User: The target is a helix-turn-helix transcriptional regulator from Bacillales: MKNLNFINARKKKQLTQAELAKLLKFVSKATISNWETGYSKPRLEMALTVSEILDEDVAFLFGYNVQESCTKNLFLYTK

The starting nanobody, numbered sequentially: QVQLVETGGGLVQAGGSLRLSCAASGNILDIHLGGWYRQAPGKQRELVAAILRSGRTAYADSVQGRFTISRDNAKNAVYLQMNSLTPEDTAVYFCNAQIRLRGSRGSSDAYWGQGTQVTVSS

Predicted complex (target, then binder):
Amino acid sequence: MKNLNFINARKKKQLTQAELAKLLKFVSKATISNWETGYSKPRLEMALTVSEILDEDVAFLFGYNVQESCTKNLFLYTK
Amino acid sequence: QVQLVETGGGLVQAGGSLRLSCAASGNILDIHLGGWYRQAPGKQRELVAAILRSGRTAYADSVQGRFTISRDNAKNAVYLQMNSLTPEDTAVYFCNAQIRLRGSRGSSDAYWGQGTQVTVSS
């Protein structure tokens, strides 16, 4: 099942799958596509990085249940 | 209502430097993510550099070590210092920012500048 929340969040930020992958570092365009189609789901650490880049709660994007203050304060090195 | 204005582009000889500036105006609360993209004729746009509100950065491999992105939150500005320029850096450079507006709900939205030409002669 497509992850519409993630798809729409990326598109709201006007990022291509390739551009988002580049911002995440160590993630391919194909991996982003798999997350969008529902074939796979990012692990929590990566999901928190996506949440920070897209400025959306990780629960909204991927269904992880974390406190909002934790998700907004986490920033991972991308290089 | 939000405007992003790029300055600092122009013509420079190979090996030279330029500093691009992007100033955001409007009823802005903050810039969540600032970035620079470039597009050469006949090519797709390329993400060059990005900086989060926290100060963390990301760069395209082709510019790593030569370009530095920075931000000034008091001025709502994002900068790109470009050193050791080569003709392959010739492109239109666009500022892009995810901006939260004062009084709006929820997350930031993306905005684009109109672009500034950078031309690197051999």

Model: The structures and effects described here come from prediction, with no binding measured.

User: The first step pairs H32N with L52T. Binder His32, in CDR1, hydrogen-bonds to target Glu52's backbone and rests on Asp55; binder Leu52, in CDR2, lies against that glutamate. Judge the variant: does predicted binding drop?

Model: Yes, it drops, so the starting design remains the incumbent. Both new residues hydrogen-bond to target Glu52, but position 32 leaves Asp55, and framework Arg45 loses target Gln14 and Glu19. The new bonding may not repay those losses.

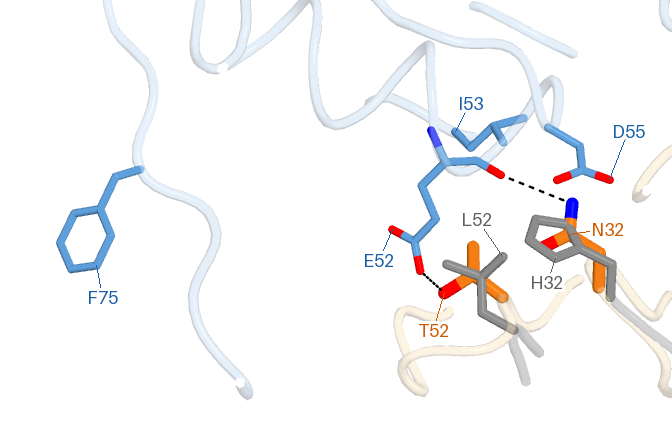
H32N and L52T near target Glu52 and Asp55, with old side chains gray, new ones orange and target residues blue. Only one of the repeated predictions is pictured each time, with dashes for its possible hydrogen bonds; the discussion ignores those that don't recur across predictions.

User: Next come S107V and D109S in CDR3. Ser107 hydrogen-bonds to target Lys12, Lys13 and Glu56, while Asp109 forms a salt bridge with Lys12. Tell me whether the variant gains or loses predicted affinity.

Model: It loses a great deal and is discarded. No reliable binding pose emerges. Removing a hydroxyl and a negative charge together probably leaves this charged patch short of partners.

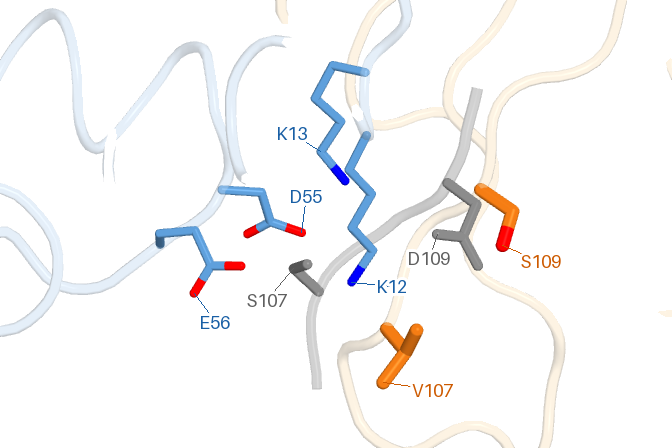
S107V and D109S beside target Lys12, Lys13 and Glu56.

User: How's binding affected by S54A with D109Q? Ser54, in CDR2, only grazes target Glu52, and Asp109 pairs with target Lys12.

Model: Negatively, in the prediction, so neither is kept. Ala54 still grazes the glutamate, while Gln109 finds no lasting partner. The missing salt bridge is the likelier cause, though the substitutions aren't separated.

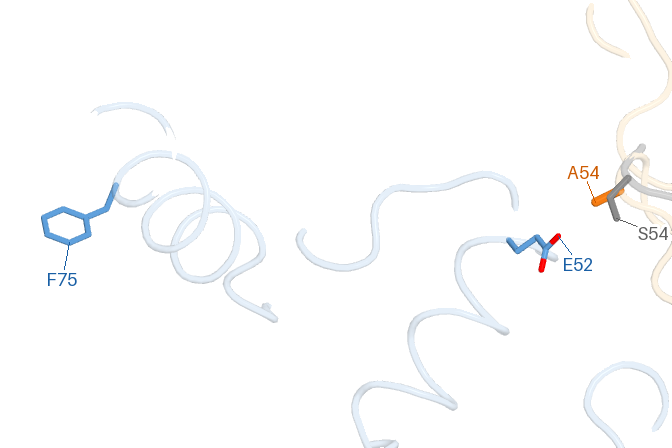
S54A near target Glu52 and Phe75.

User: Does A58V with S107G weaken the interaction? Ala58, in CDR2, has no stable contact, whereas Ser107 bonds to target Lys12, Lys13 and Glu56.

Model: No, the modelled interaction tightens, making this the incumbent. Val58 settles against target Leu23 and Lys25, Gly107 merely brushes Asp55, and binder Gln98 gains a hydrogen bond to target Ile53's backbone. Valine's added nonpolar contact plausibly helps, but glycine could contribute too.

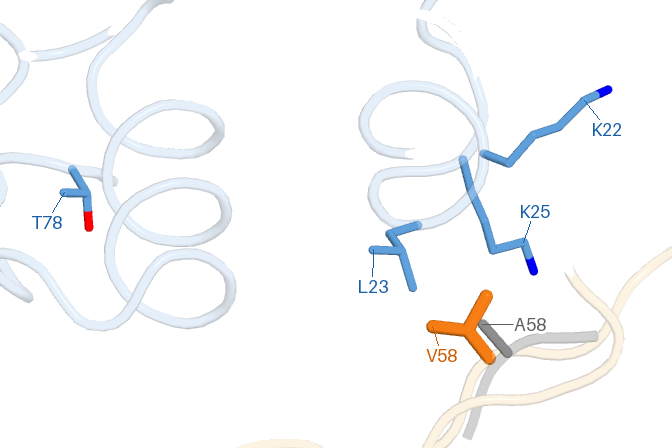
A58V beside target Leu23 and Lys25.

User: Which direction does binding move with R100P and G107Q? Arg100, in CDR3, forms a salt bridge with target Asp55, which Gly107 brushes.

Model: Downward, as computed, and the incumbent stays. Pro100 makes no lasting contact, and Gln107 only skims target Lys12 and Asp55. The lost charge pair or a stiffer loop could be responsible.

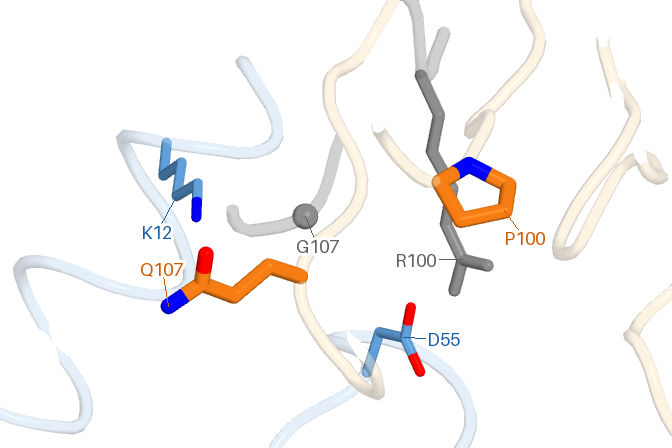
R100P and G107Q near target Lys12 and Asp55.

User: Now S54D and S108Q. Ser54 grazes target Glu52. Ser108, in CDR3, makes backbone hydrogen bonds with target Lys13 and Asp55, plus another bond to Asp55. Does predicted binding drop?

Model: Yes, steeply, and the pair is rejected. The model cannot place the binder with confidence. Asp54 might repel target Glu52, and glutamine may be too long for Ser108's closely bonded site.

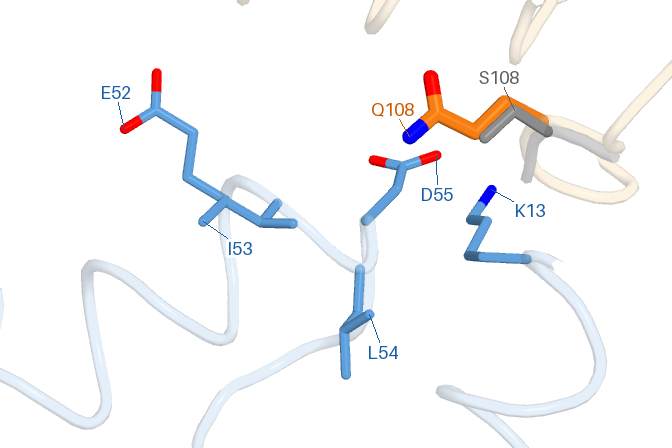
S108Q beside target Lys13 and Asp55.

User: Take R56T with G107S. Arg56, in CDR2, has a salt bridge to target Glu52, and Gly107 brushes Asp55. Is affinity gained or lost?

Model: Neither; predicted affinity is about unchanged, and the incumbent stands. Thr56 loses the bridge, while Ser107 bonds to target Lys12 and Glu56. The effects might cancel, or both might be small.

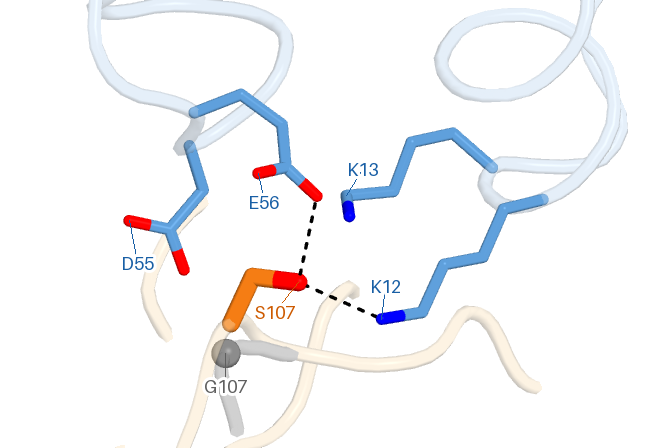
G107S among target Lys12, Lys13, Asp55 and Glu56.

User: How's binding affected by H32M and R56K? His32 bonds to target Glu52's backbone and touches Asp55; Arg56 pairs with Glu52.

Model: It isn't, really, according to the model, so neither carries forward. Met32 keeps only the Asp55 contact, and Lys56 just reaches target Thr49. Binder Leu52 adds contact with target Ile53, perhaps offsetting the lost polar interactions.

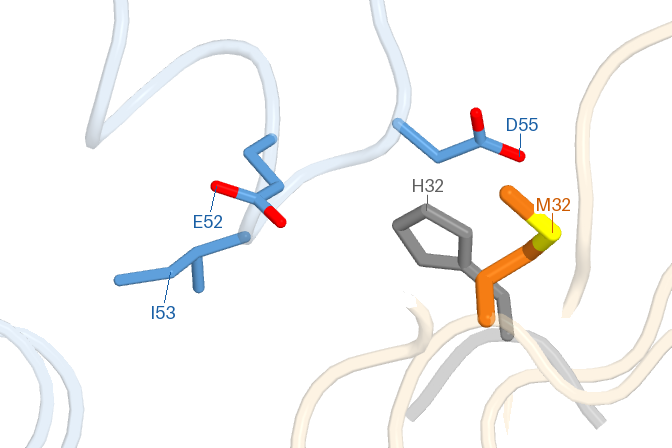
H32M near target Glu52, Ile53 and Asp55.

User: Does R56T alone, replacing the arginine paired with target Glu52, weaken the interaction?

Model: No, the computed interaction is essentially unaffected, and the incumbent remains. Thr56 has no stable contact, so the bridge seems dispensable, perhaps because water competes for its charges. This also suggests that restoring Ser107 did little in the earlier pairing.

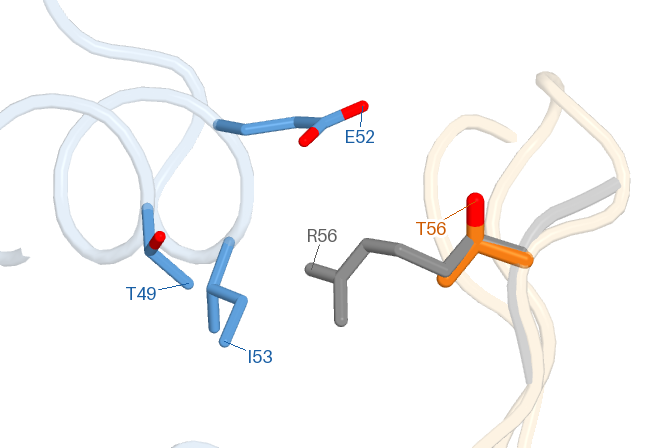
R56T near target Thr49, Glu52 and Ile53.

User: Which way does binding move with H32N and Q98N? His32 contacts target Glu52 and Asp55. Gln98, in CDR3, lies against target Lys13 and bonds to Ile53's backbone.

Model: Nowhere; the prediction stays about flat, and the pair isn't adopted. Both asparagines preserve their predecessors' contacts, which likely explains the tie.

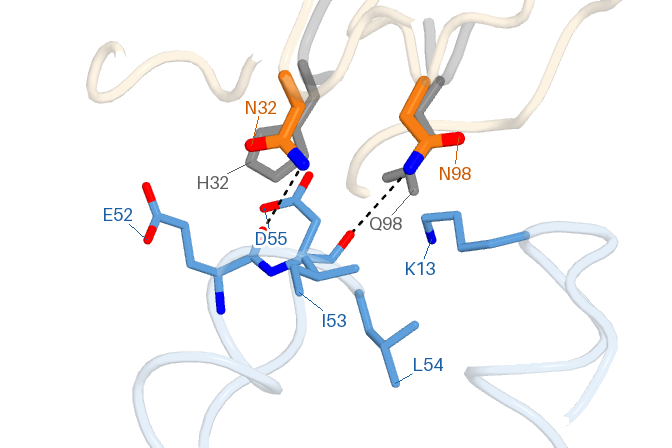
H32N and Q98N beside target Lys13, Glu52, Ile53 and Asp55.

User: Leu33, in CDR1, lightly touches target Leu23 and Ile53. Judge L33F: does predicted binding drop?

Model: Yes, it drops, so leucine stays. Phe33 presses against target Leu23, but binder Arg100 loses its bridge to Asp55. The larger ring may nudge the loops out of position.

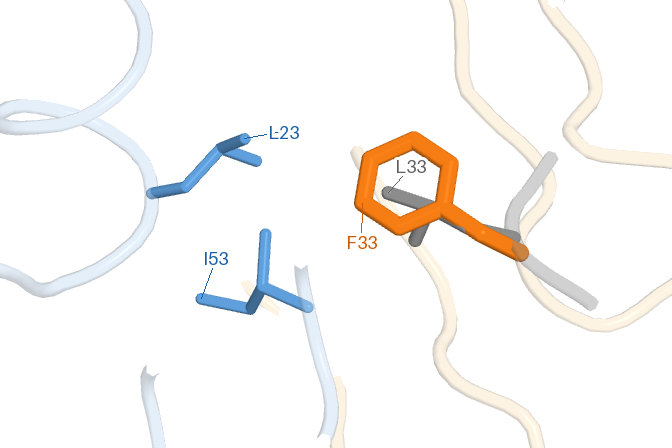
L33F beside target Leu23 and Ile53.

User: Tell me whether L33I with L52I gains or loses affinity. Binder Leu33 skims target Leu23 and Ile53, and binder Leu52 rests on target Glu52.

Model: It loses heavily in the prediction and is set aside. Both isoleucines contact target Ile53, yet binder Gln98 trades its bond to Ile53's backbone for one to Lys13's, and binder Ala110 loses a backbone bond to target Gln14. Branching near the main chain may disturb the fit, though the contacts hardly explain so large a loss.

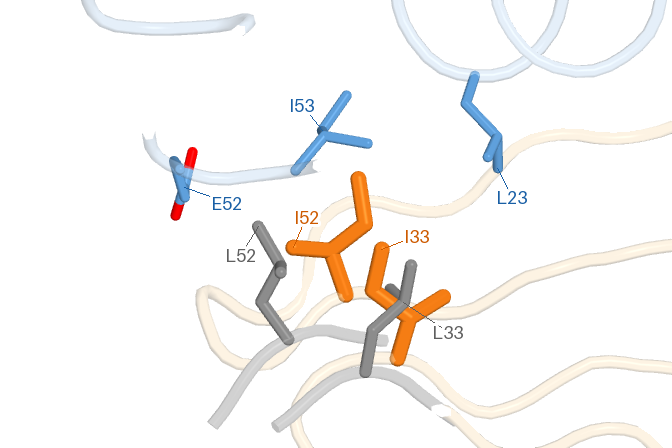
L33I and L52I near target Leu23, Glu52 and Ile53.

User: How's binding affected by Q98H with G107S? Gln98 contacts target Lys13 and Ile53's backbone, while Gly107 brushes Asp55.

Model: Positively, as modelled, and this becomes the incumbent. His98 stays against Lys13 without the Ile53 bond. Ser107 hydrogen-bonds to target Lys12, Lys13 and Glu56, and also engages Lys12 through a backbone bond. Since serine's return seemed neutral before, histidine may help seat the loop, but the gain belongs to the pair.

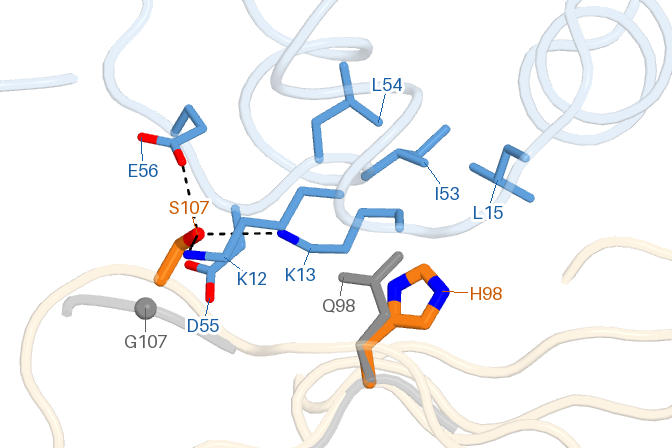
Q98H and G107S among target Lys12, Lys13, Ile53 and Glu56.

User: Do H32Y and R100Y weaken the interaction? His32 bonds to target Glu52's backbone and touches Asp55, Arg100's salt-bridge partner.

Model: Yes, they weaken the predicted interaction greatly and are discarded. Tyr32 bonds to target Ile53's backbone and Tyr100 to Asp55, but binder Ser107 loses several hydrogen bonds. Two rings around Asp55 probably crowd CDR3.

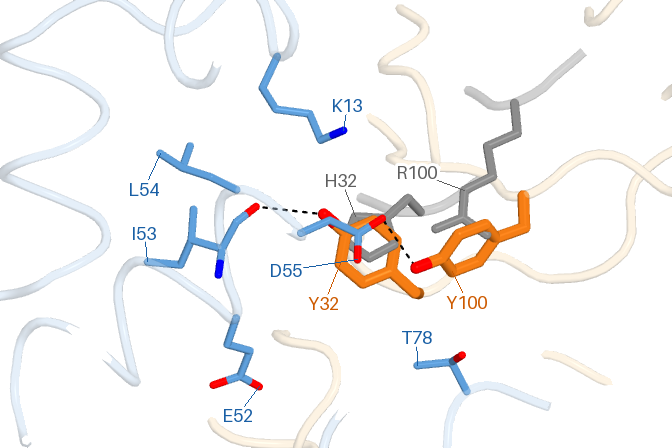
H32Y and R100Y near target Glu52, Ile53 and Asp55.

User: Which direction does binding move with L33R and Y59H? Leu33 grazes target Ile53, and Tyr59, in CDR2, makes a backbone hydrogen bond with target Lys25.

Model: Sharply downward in the model, so the incumbent holds. No dependable pose is found. Arginine's charge would likely suit the nonpolar Leu23 and Ile53 surface poorly, although His59 may share the blame.

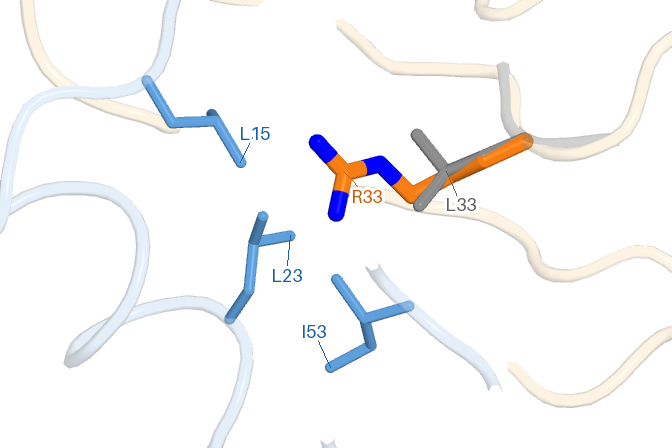
L33R, overlaid on the earlier design's pose, near target Leu15, Leu23 and Ile53.

User: Arg100 and Asp109 form salt bridges with target Asp55 and Lys12, respectively. Judge R100I with D109P: does predicted binding drop?

Model: Yes, it plunges, and both are rejected. The binder's placement becomes uncertain. Neither replacement can pair with a charge, and proline may also distort CDR3.

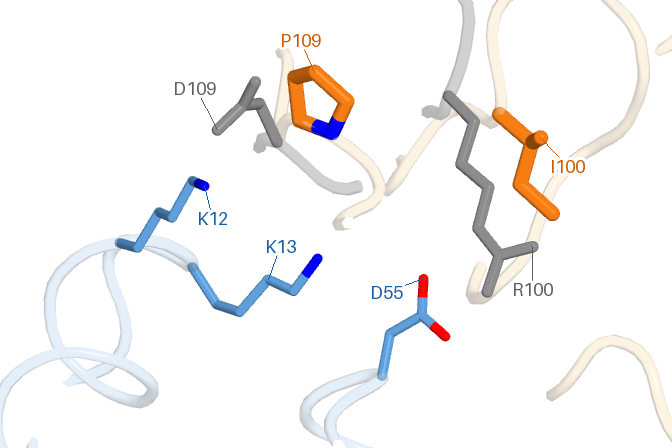
R100I and D109P near target Lys12, Lys13 and Asp55.

User: Does H32K with L52Y gain or lose affinity? His32 contacts target Glu52 and Asp55, and binder Leu52 lies against that glutamate.

Model: It loses much of its predicted affinity, leaving the incumbent in place. Lys32 bridges to target Asp55 and Tyr52 covers Glu52 and Ile53, but binder Arg100 loses its own bridge, and binder Ser54 and Ser107 each lose hydrogen bonding. Lysine may simply displace arginine, while tyrosine's bulk could unsettle its neighbors.

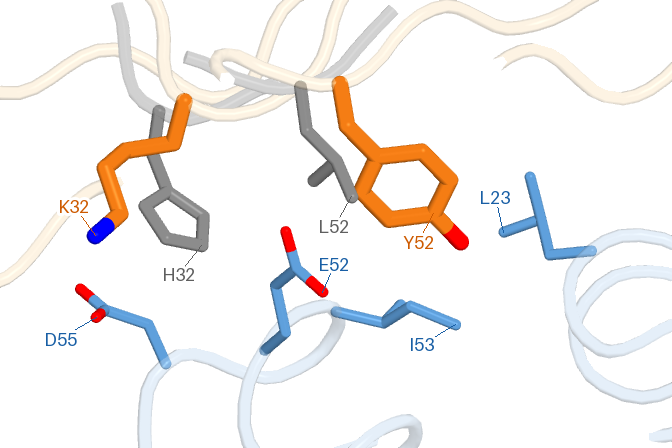
H32K and L52Y beside target Glu52, Ile53 and Asp55.

User: How's binding affected by H32N alone? His32 still bonds to target Glu52's backbone and rests on Asp55.

Model: Positively, by prediction, and it becomes the incumbent. Asn32 bonds to the backbones of both target Glu52 and Ile53 while keeping the Asp55 contact, and binder Leu52 reaches Ile53. The compact amide seems to fit the exposed backbone at this helix end. It lacked the Ile53 bond in its earlier pairings, so the benefit apparently depends on its neighbors.

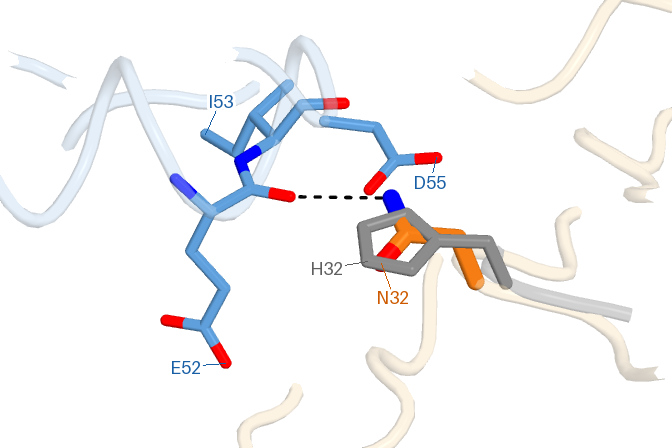
H32N beside target Glu52, Ile53 and Asp55.

User: Arg100 now only grazes target Asp55. Does R100P weaken the interaction?

Model: Yes, it weakens the modelled interaction severely, so arginine stays. Pro100 has no stable contact, and binder Ser107 loses its backbone bond to target Lys12 and its close fit against Asp55 and Glu56. Because arginine was touching so little, proline's rigid backbone probably does harm by reshaping CDR3.

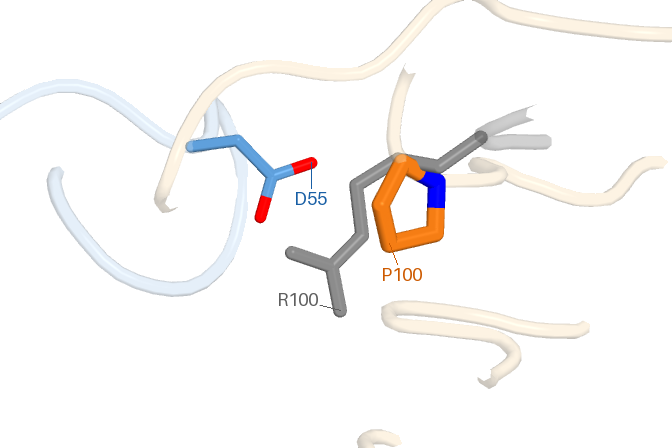
R100P near target Asp55.

User: Which design is best overall?

Model: The one carrying H32N, A58V and Q98H, with Ser107 restored. It has a confidently modelled interface and is predicted to bind far better than the start: QVQLVETGGGLVQAGGSLRLSCAASGNILDINLGGWYRQAPGKQRELVAAILRSGRTVYADSVQGRFTISRDNAKNAVYLQMNSLTPEDTAVYFCNAHIRLRGSRGSSDAYWGQGTQVTVSS

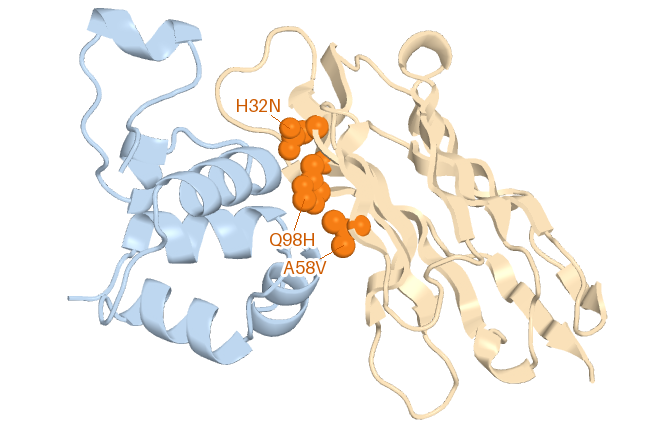
The final complex, with the target pale blue, the binder pale orange and side chains that differ from the start as orange spheres.

User: What does this target want from a binder?

Model: The predictions favor a polar CDR3 across target Lys12, Lys13, Asp55 and Glu56: small residues at binder positions 107 and 108, aspartate at 109 and arginine at 100, with histidine at 98 against Lys13. They favor asparagine at 32 for the backbone of target Glu52 and Ile53, and moderately sized nonpolar residues around target Leu23 and Ile53, namely Leu33, Leu52 and Val58. Framework Tyr37, Arg45, Leu47 and Trp112 meet target Gln14, Glu19, Lys22 and Leu23, though no step replaces them. Binder Arg56's salt bridge appears optional.

The predictions argue against proline at 100 and phenylalanine at 33. On the less certain evidence of paired substitutions, they also disfavor removing the charge at 109, enlarging 108, placing a charge at 33 or 54, and putting tyrosine at 32, 52 or 100.